# Minibinder variants against a Zn-dependent protease

Target, a Zn-dependent protease: MIRISREEFEEAVDDALDSLPEEVARTIAESNVAILIQEEPTPEQSGGSELLGLYEGIPLDQRSVFQGYAQPDRIFIFRGPLQRHASSREHLVEEIAVTVLHEIGHLFGISDARLHELGWG

Starting minibinder, 68 residues: SEEEKARRRLERLLEKLAERLKKRGVSPERIVRVLMIYYLLIRALFGEPGMSEEEVRKEAEKIAKRGQ

Co-folded model of the target and the binder:
């Protein structure tokens, strides 16, 4: 298992987010999505399997002007699973970036099948 | 031209991400993987950026190795 401090983990997540084009960053900010680093997924989140990241919410392309009160969207990046998944420190930082980008894809309505086609694997 | 501007914009975005990864000690080989996934996401969101996937990979390799 590869371990980095929570602060180093947070910085790796921030690096991926801070590199996004201004248009994407502005859309994320306006969407009221929370990006959360969580140590372990709950059983409800994972369904009992190992999970690196999770998007919970209504993708932007599926929202309606008439949508009523709804919970804020949330992107989870799971520190424990990512540290167990990685084979080296540099692999861990790579996978953090890939996981963040994957979950942003879900926010923008890109399907899992399409993300796989984009090289998310 | 507009195409040249789009190309330079993509190159700057790739450089920005690569510099952050280098600061974290990520090897050039792994940086290229992240840059290619980033490019494919940008292409999916904004359409073709005026560079082929092969051209972007060559540029990503140059960016990843720059400075070491």
């Amino acid at each position: 298992m590869i371990r980095i401090s929570r602060e180093e983990f947070e910085e790796a997540v921030d690096d991926a987010l801070d590199s996004l084009p201004e248009e994407v960053a502005r859309t994320i900010a306006e969407s009221n999505v929370a990006i959360l680093i969580q140590e372990e997924p709950t059983p409800e989140q994972s369904g009992g399997s190992e999970l690196l990241g999770l998007y919970e919410g209504i993708p932007l392309d599926q929202r309606s002007v008439f949508q009523g009160y709804a919970q804020p969207d949330r992107i989870f990046i799971f520190r424990g699973p990512l540290q167990r998944h990685a084979s080296s420190r540099e692999h861990l930082v790579e996978e953090i970036a890939v996981t963040v980008l994957h979950e942003i894809g879900h926010l923008f309505g890109i399907s899992d099948a399409r993300l796989h086609e984009l090289g998310w694997g | 031209s507009e195409e040249e501007k789009a190309r330079r914009r993509l190159e700057r975005l790739l450089e920005k991400l690569a510099e952050r990864l280098k600061k974290r000690g990520v090897s050039p080989e792994r940086i290229v993987r992240v840059l290619m996934i980033y490019y494919l996401l940008i292409r999916a969101l904004f359409g073709e950026p005026g560079m082929s996937e092969e051209e972007v990979r060559k540029e990503a390799e140059k960016i990843a190795k720059r400075g070491q």

## The site

The site is mostly helical and has two acidic patches, one around target E11, D15 and D18, the other around target E90 and E94. Alongside them runs a nonpolar surface that includes target P21, V93, A97, V98 and L101, bordered by the target's C-terminal stretch, L118 to G121. The binder covers this area with helix 1, helix 2 and the loop between them.

All structures and binding outcomes here are computed, and none has been checked by experiment. Each mutant is compared with the parent sequence, meaning the best design up to that point. Residues belong to the binder unless marked as the target's.

## The acidic patches and the loop between the helices

Introduced into the starting binder, R30N is a large setback for predicted binding. R30, on helix 2, lies against target E90, H91 and E94 and forms salt bridges with both glutamates. Asparagine is shorter and uncharged, so it probably cannot replace these interactions. The mutant cannot be placed reliably on the target, which leaves its contacts unknown.

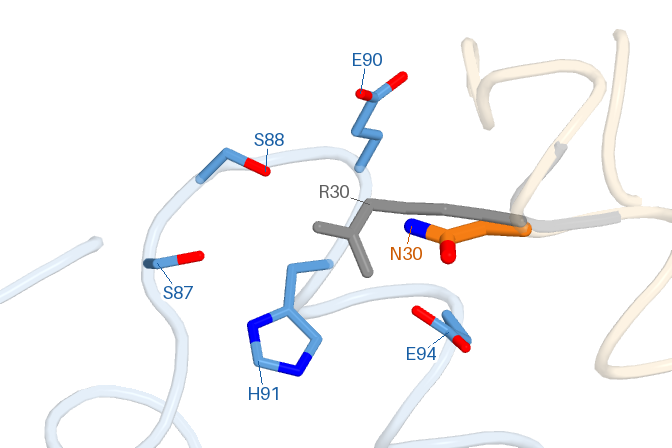
R30N laid onto the parent's pose, with the old side chain in gray, the new one in orange and target residues, including E90, H91 and E94, in blue. Each close-up shows one of several predicted models, with close polar atoms joined by dashes; the description keeps to bonds found in a majority of the models.

Built from the same parent sequence, the R20K mutant is predicted to be a much stronger binder. On helix 1, R20 forms salt bridges with target D15 and D18, whereas lysine touches both without bridging. Elsewhere, R24 gains contact with target A12, and R30 loses its bridge to target E90. These contacts do not readily explain the gain, though the slimmer lysine may fit more easily. R20K is carried forward.

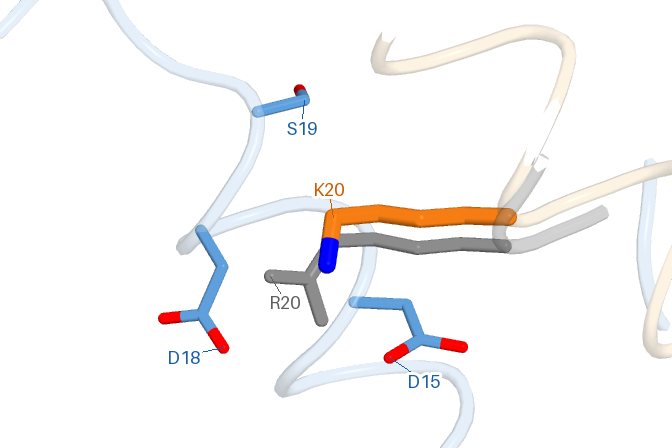
R20K beside target D15, D18 and S19.

As a result of K20Y, much of the predicted affinity is lost. Tyrosine keeps the contact with target D15 but gives up target D18. V26 now touches target E90 and R30 regains its bridge there, evidently without compensating. A bulky aromatic ring seems a poor match for this acidic surface, and K20 stays.

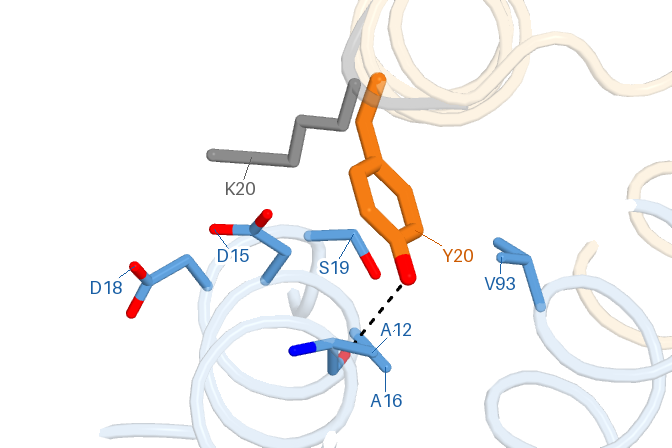
K20Y among target A12, D15, A16, D18, S19 and V93.

In the loop, V26K is a severe setback for modelled binding. The parent's valine makes a nonpolar contact with target V93, while the mutant yields no trustworthy bound arrangement. Despite the nearby target glutamates, this spot probably suits a compact hydrophobic side chain better than a long, charged one.

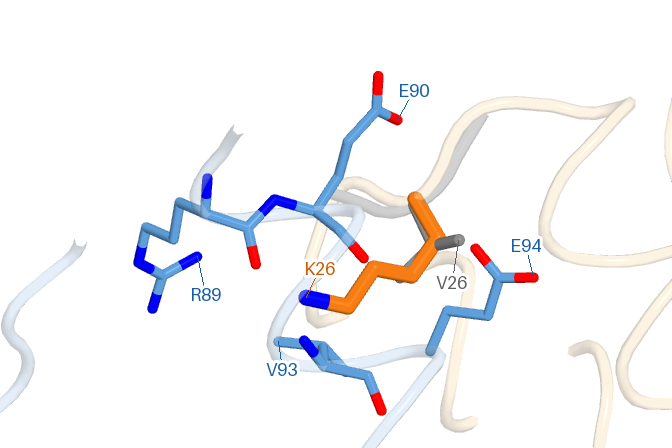
V26K superimposed on the parent's pose, near target R89, E90, V93 and E94.

The R30S mutant is expected to be a weaker binder than the parent sequence. Serine still touches target E94 and forms a hydrogen bond to it, but the salt bridge is gone, as are the contacts with target E90 and H91. Together with R30N, this suggests that a short polar group cannot substitute for the reach and charge of arginine. R30 is retained.

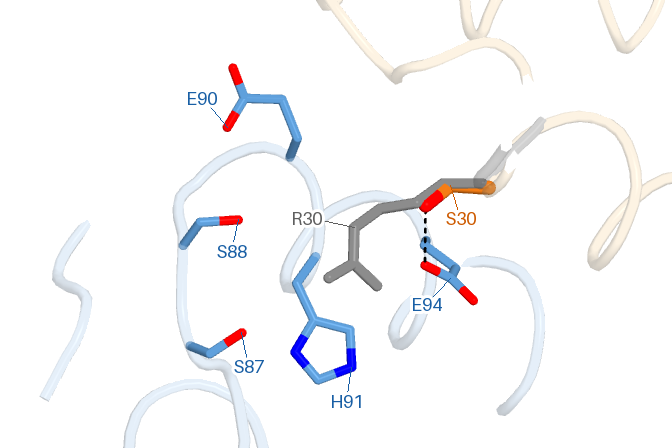
R30S with target S87, S88, E90, H91 and E94.

## Helix 2 along the nonpolar surface

With I37H, predicted affinity toward the target is gained. In the parent, I37 rests against target V98 and W120. Histidine keeps both contacts and adds a hydrogen bond to the backbone of target G121, while L40 comes into contact with target W120. The ring plausibly suits this border because it offers both a flat packing surface and polar nitrogens. The parent sequence now carries R20K+I37H.

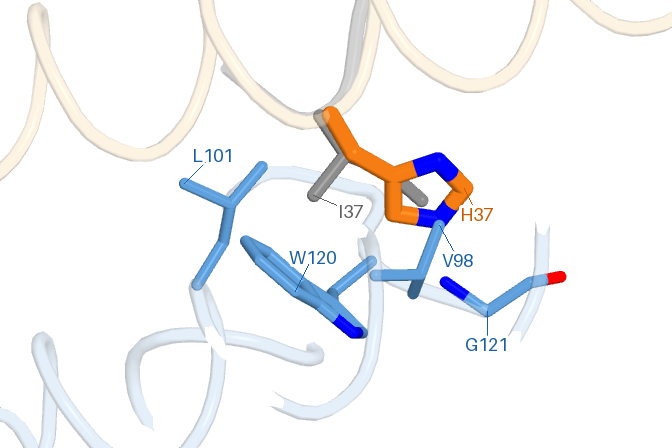
I37H next to target V98, L101, W120 and G121.

Introduced into this new parent, Y38F is a neutral change for computed binding. Y38 touches target S19, L20 and L101, and its hydroxyl bonds to the backbone of target S19. Phenylalanine retains only the contact with target L101. The hydrogen bond therefore appears dispensable, perhaps because it does little more than repay the cost of taking the hydroxyl out of water. The parent keeps Y38.

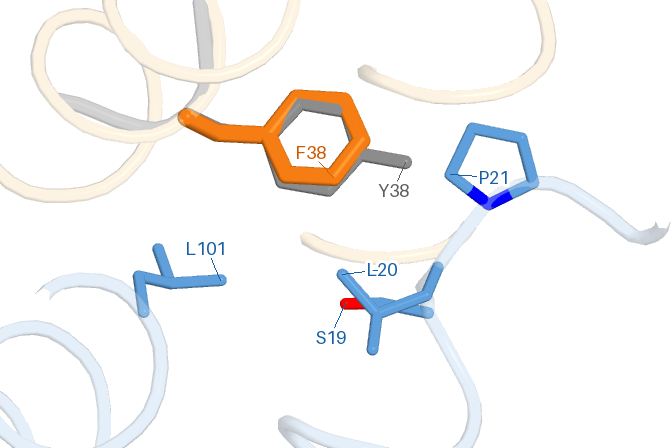
Y38F with target S19, L20, P21 and L101.

The I42A mutant is predicted to be a far weaker binder. I42 sits against target P21, whereas alanine makes no lasting contact with the target. Around it, F46 meets target P21, L41 reaches target W120, L40 leaves target G119, and R43 comes close to the like charge of target R114. Lost nonpolar packing is a likely cause, possibly compounded by that repulsion.

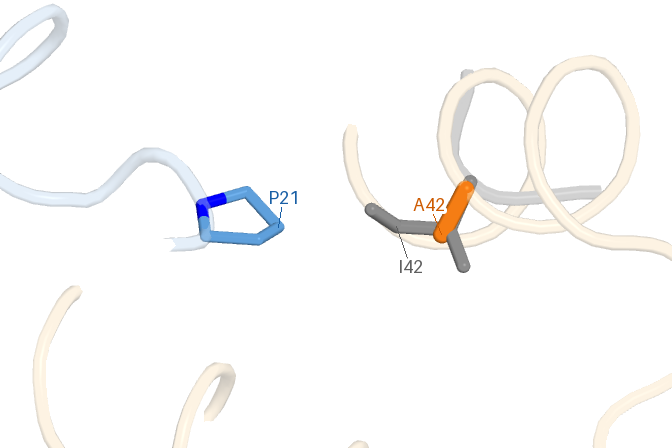
I42A opposite target P21.

As a result of H37P, modelled affinity drops. Proline still touches target W120 but loses target V98 and the hydrogen bond to target G121. R33 also loses its salt bridge with target E94, and L40 parts from target G119 and W120. Proline has no backbone NH for a helical hydrogen bond, so a distortion of helix 2 could explain why the losses spread. H37 stays.

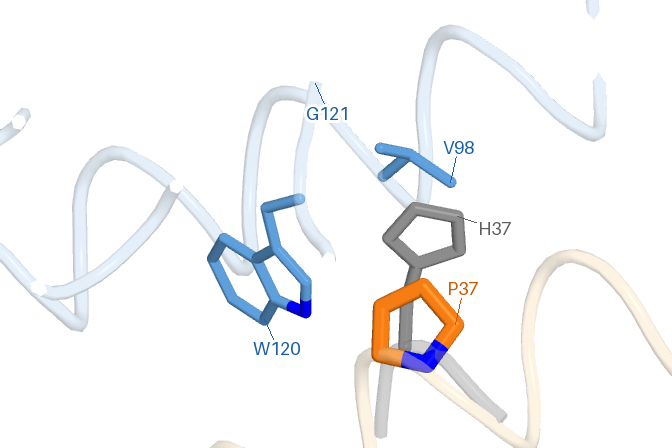
H37P beside target V98, W120 and G121.

## Around the edges of the interface

On helix 1, R9E is neutral for predicted binding. R9 forms a salt bridge with target E23, and the glutamate that replaces it has no persistent partner on the target. Since even a charge reversal is tolerated, this bridge probably contributes little, as is common for ion pairs exposed to water. The mutation is not carried forward.

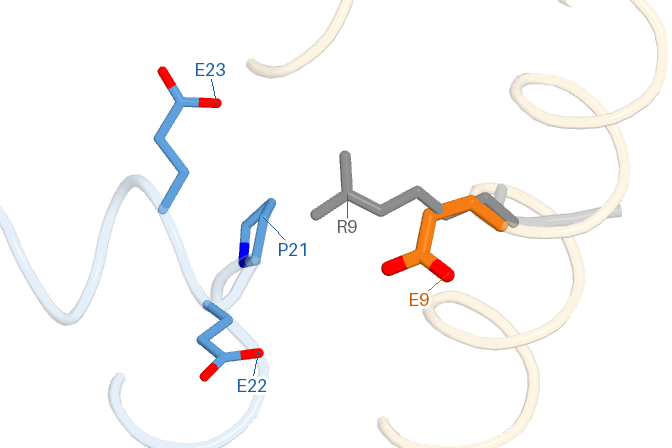
R9E near target P21, E22 and E23.

The L40Y mutant is computed to bind neither more nor less strongly than the parent sequence. Tyrosine lies along target L118, G119 and W120 just as leucine does, and R43 picks up a contact with target L118. There seems to be room for a larger side chain here but no reward for it, and L40 remains.

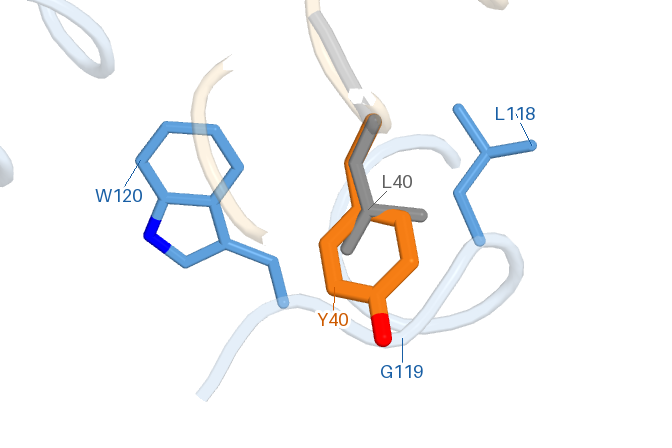
L40Y alongside target L118, G119 and W120.

With S27K, expected affinity is neither gained nor lost. In the loop, S27 forms hydrogen bonds to target E90 through both its backbone and its side chain. Lysine keeps the backbone bond and leans against that glutamate without forming a salt bridge. The tolerance may reflect the backbone interaction, which either residue can supply. The parent keeps serine.

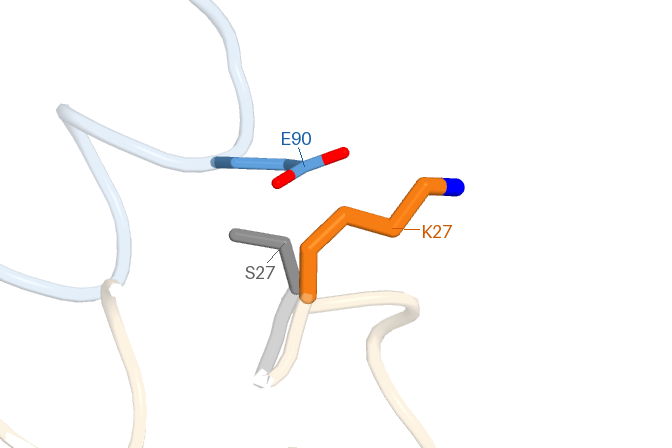
S27K next to target E90.

## The target-facing sides of both helices

Introduced into helix 1, L17D is a major setback for predicted binding. L17 touches target S19, and aspartate preserves that contact while adding a hydrogen bond. R24 also gains a bond to the backbone of target E11, and Y38 reaches target P21, so the contacts alone do not explain the loss. Likely costs are a partly buried negative charge near target D15 and D18, and the removal of a hydrophobic residue that favors a helix.

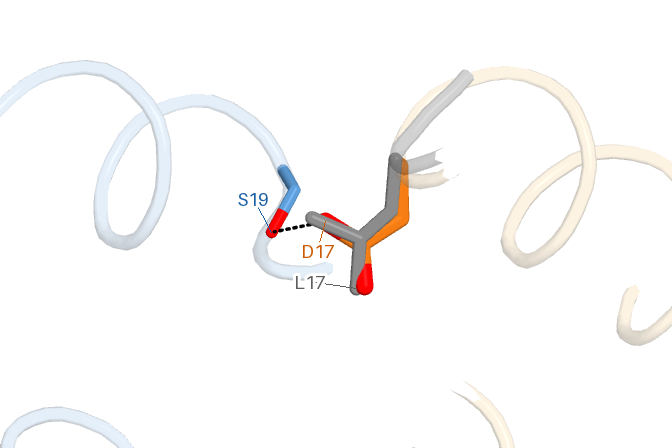
L17D facing target S19.

The L40F mutant is predicted to bind about as well as the parent sequence and is not adopted. Phenylalanine keeps leucine's contacts with target L118, G119 and W120, and R43 again meets target L118. The match with L40Y suggests that several large hydrophobic side chains can serve here and that a hydroxyl makes little difference.

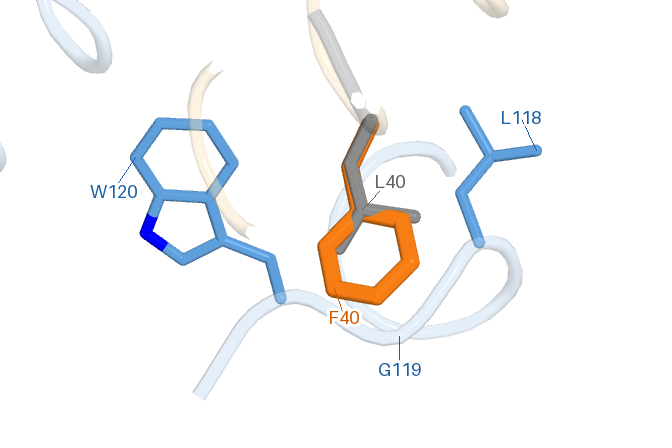
L40F alongside target L118, G119 and W120.

After Y38L, modelled affinity is essentially unchanged. Like phenylalanine, leucine holds on to target L101 while giving up target S19 and L20, including the hydrogen bond. Elsewhere, K20 gains a salt bridge with target D15 but leaves target D18, R24 leaves target A12, L41 reaches target I104, and F46 meets target P21. All three residues tried at position 38 touch target L101, so hydrophobic contact may matter more than aromaticity. Y38 is kept.

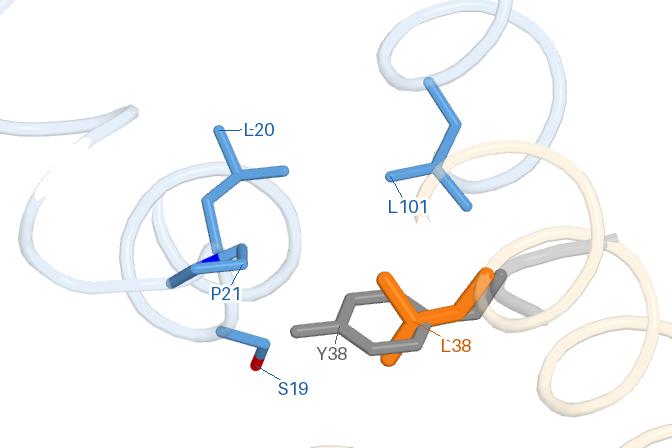
Y38L with target S19, L20, P21 and L101.

On helix 2, V34R is a large setback for computed binding. V34 fits against target E94 and A97, and with arginine in its place no dependable complex is predicted. Although target E94 offers an opposite charge, the space between the helices is probably too tight for so long a side chain.

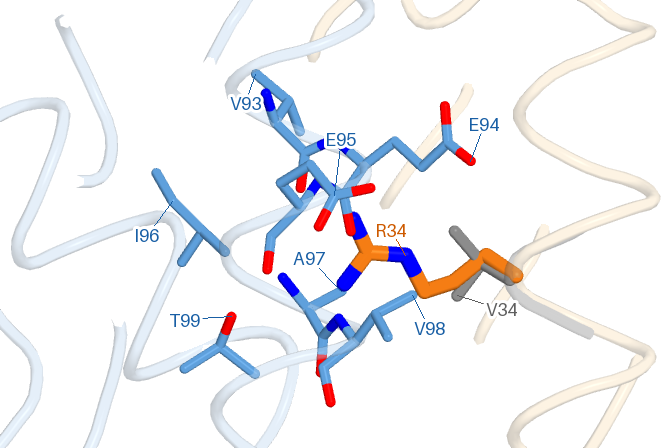
V34R overlaid on the parent's pose, with the target stretch from V93 to T99.

The K20N mutant is predicted to be neither a stronger nor a weaker binder. Asparagine touches target D15 but, unlike lysine, does not reach target D18. Tyrosine loses the same contact and fares far worse, so that loss alone is unlikely to explain K20Y. Across arginine, lysine, tyrosine and asparagine, avoiding a bulky end group seems more important than carrying a positive charge. K20 stays.

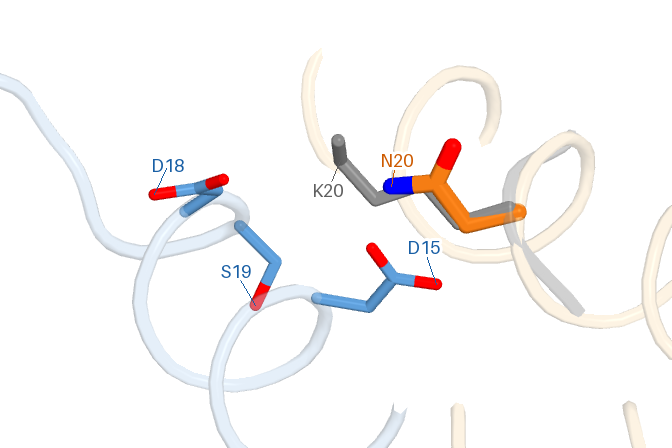
K20N beside target D15, D18 and S19.

## The whole interface

The best design of the series is R20K+I37H, which has a confidently modelled interface and is predicted to bind far better than the starting minibinder.

Its sequence: SEEEKARRRLERLLEKLAEKLKKRGVSPERIVRVLMHYYLLIRALFGEPGMSEEEVRKEAEKIAKRGQ

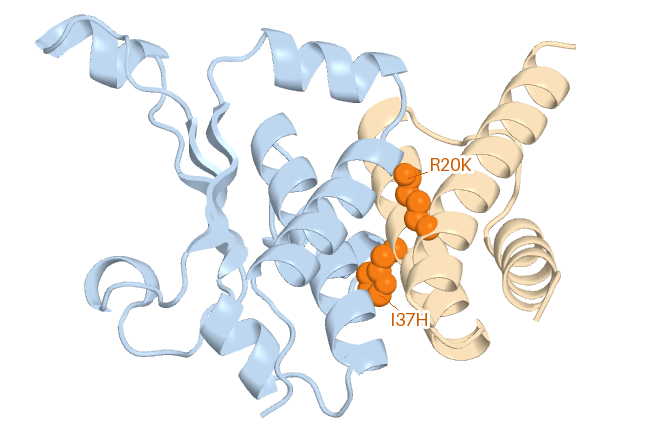
The final complex, with the target in pale blue, the binder in pale orange and the side chains from R20K+I37H as orange spheres.

At the acidic patches, the predictions favor a long, positive side chain at position 30, facing target E94, and a modest polar one such as lysine or asparagine at position 20, facing target D15. R24 and R33 also form salt bridges in the final model, though no mutant tests them.

Elsewhere they favor closely fitting hydrophobic residues: L17 by target S19, V26 on target V93, V34 on target A97 and I42 on target P21. Position 37 does best with histidine, which combines packing with a hydrogen bond to the target's C-terminal residue. Positions 38 and 40 accept other large hydrophobic residues, and positions 9 and 27 tolerate the charge changes tried.

The predictions argue against charged residues at 17, 26 and 34, short side chains at 30 and 42, arginine or tyrosine at 20, and proline at 37. Acidic as this target is, positive charge appears to help only where the side chain also fits.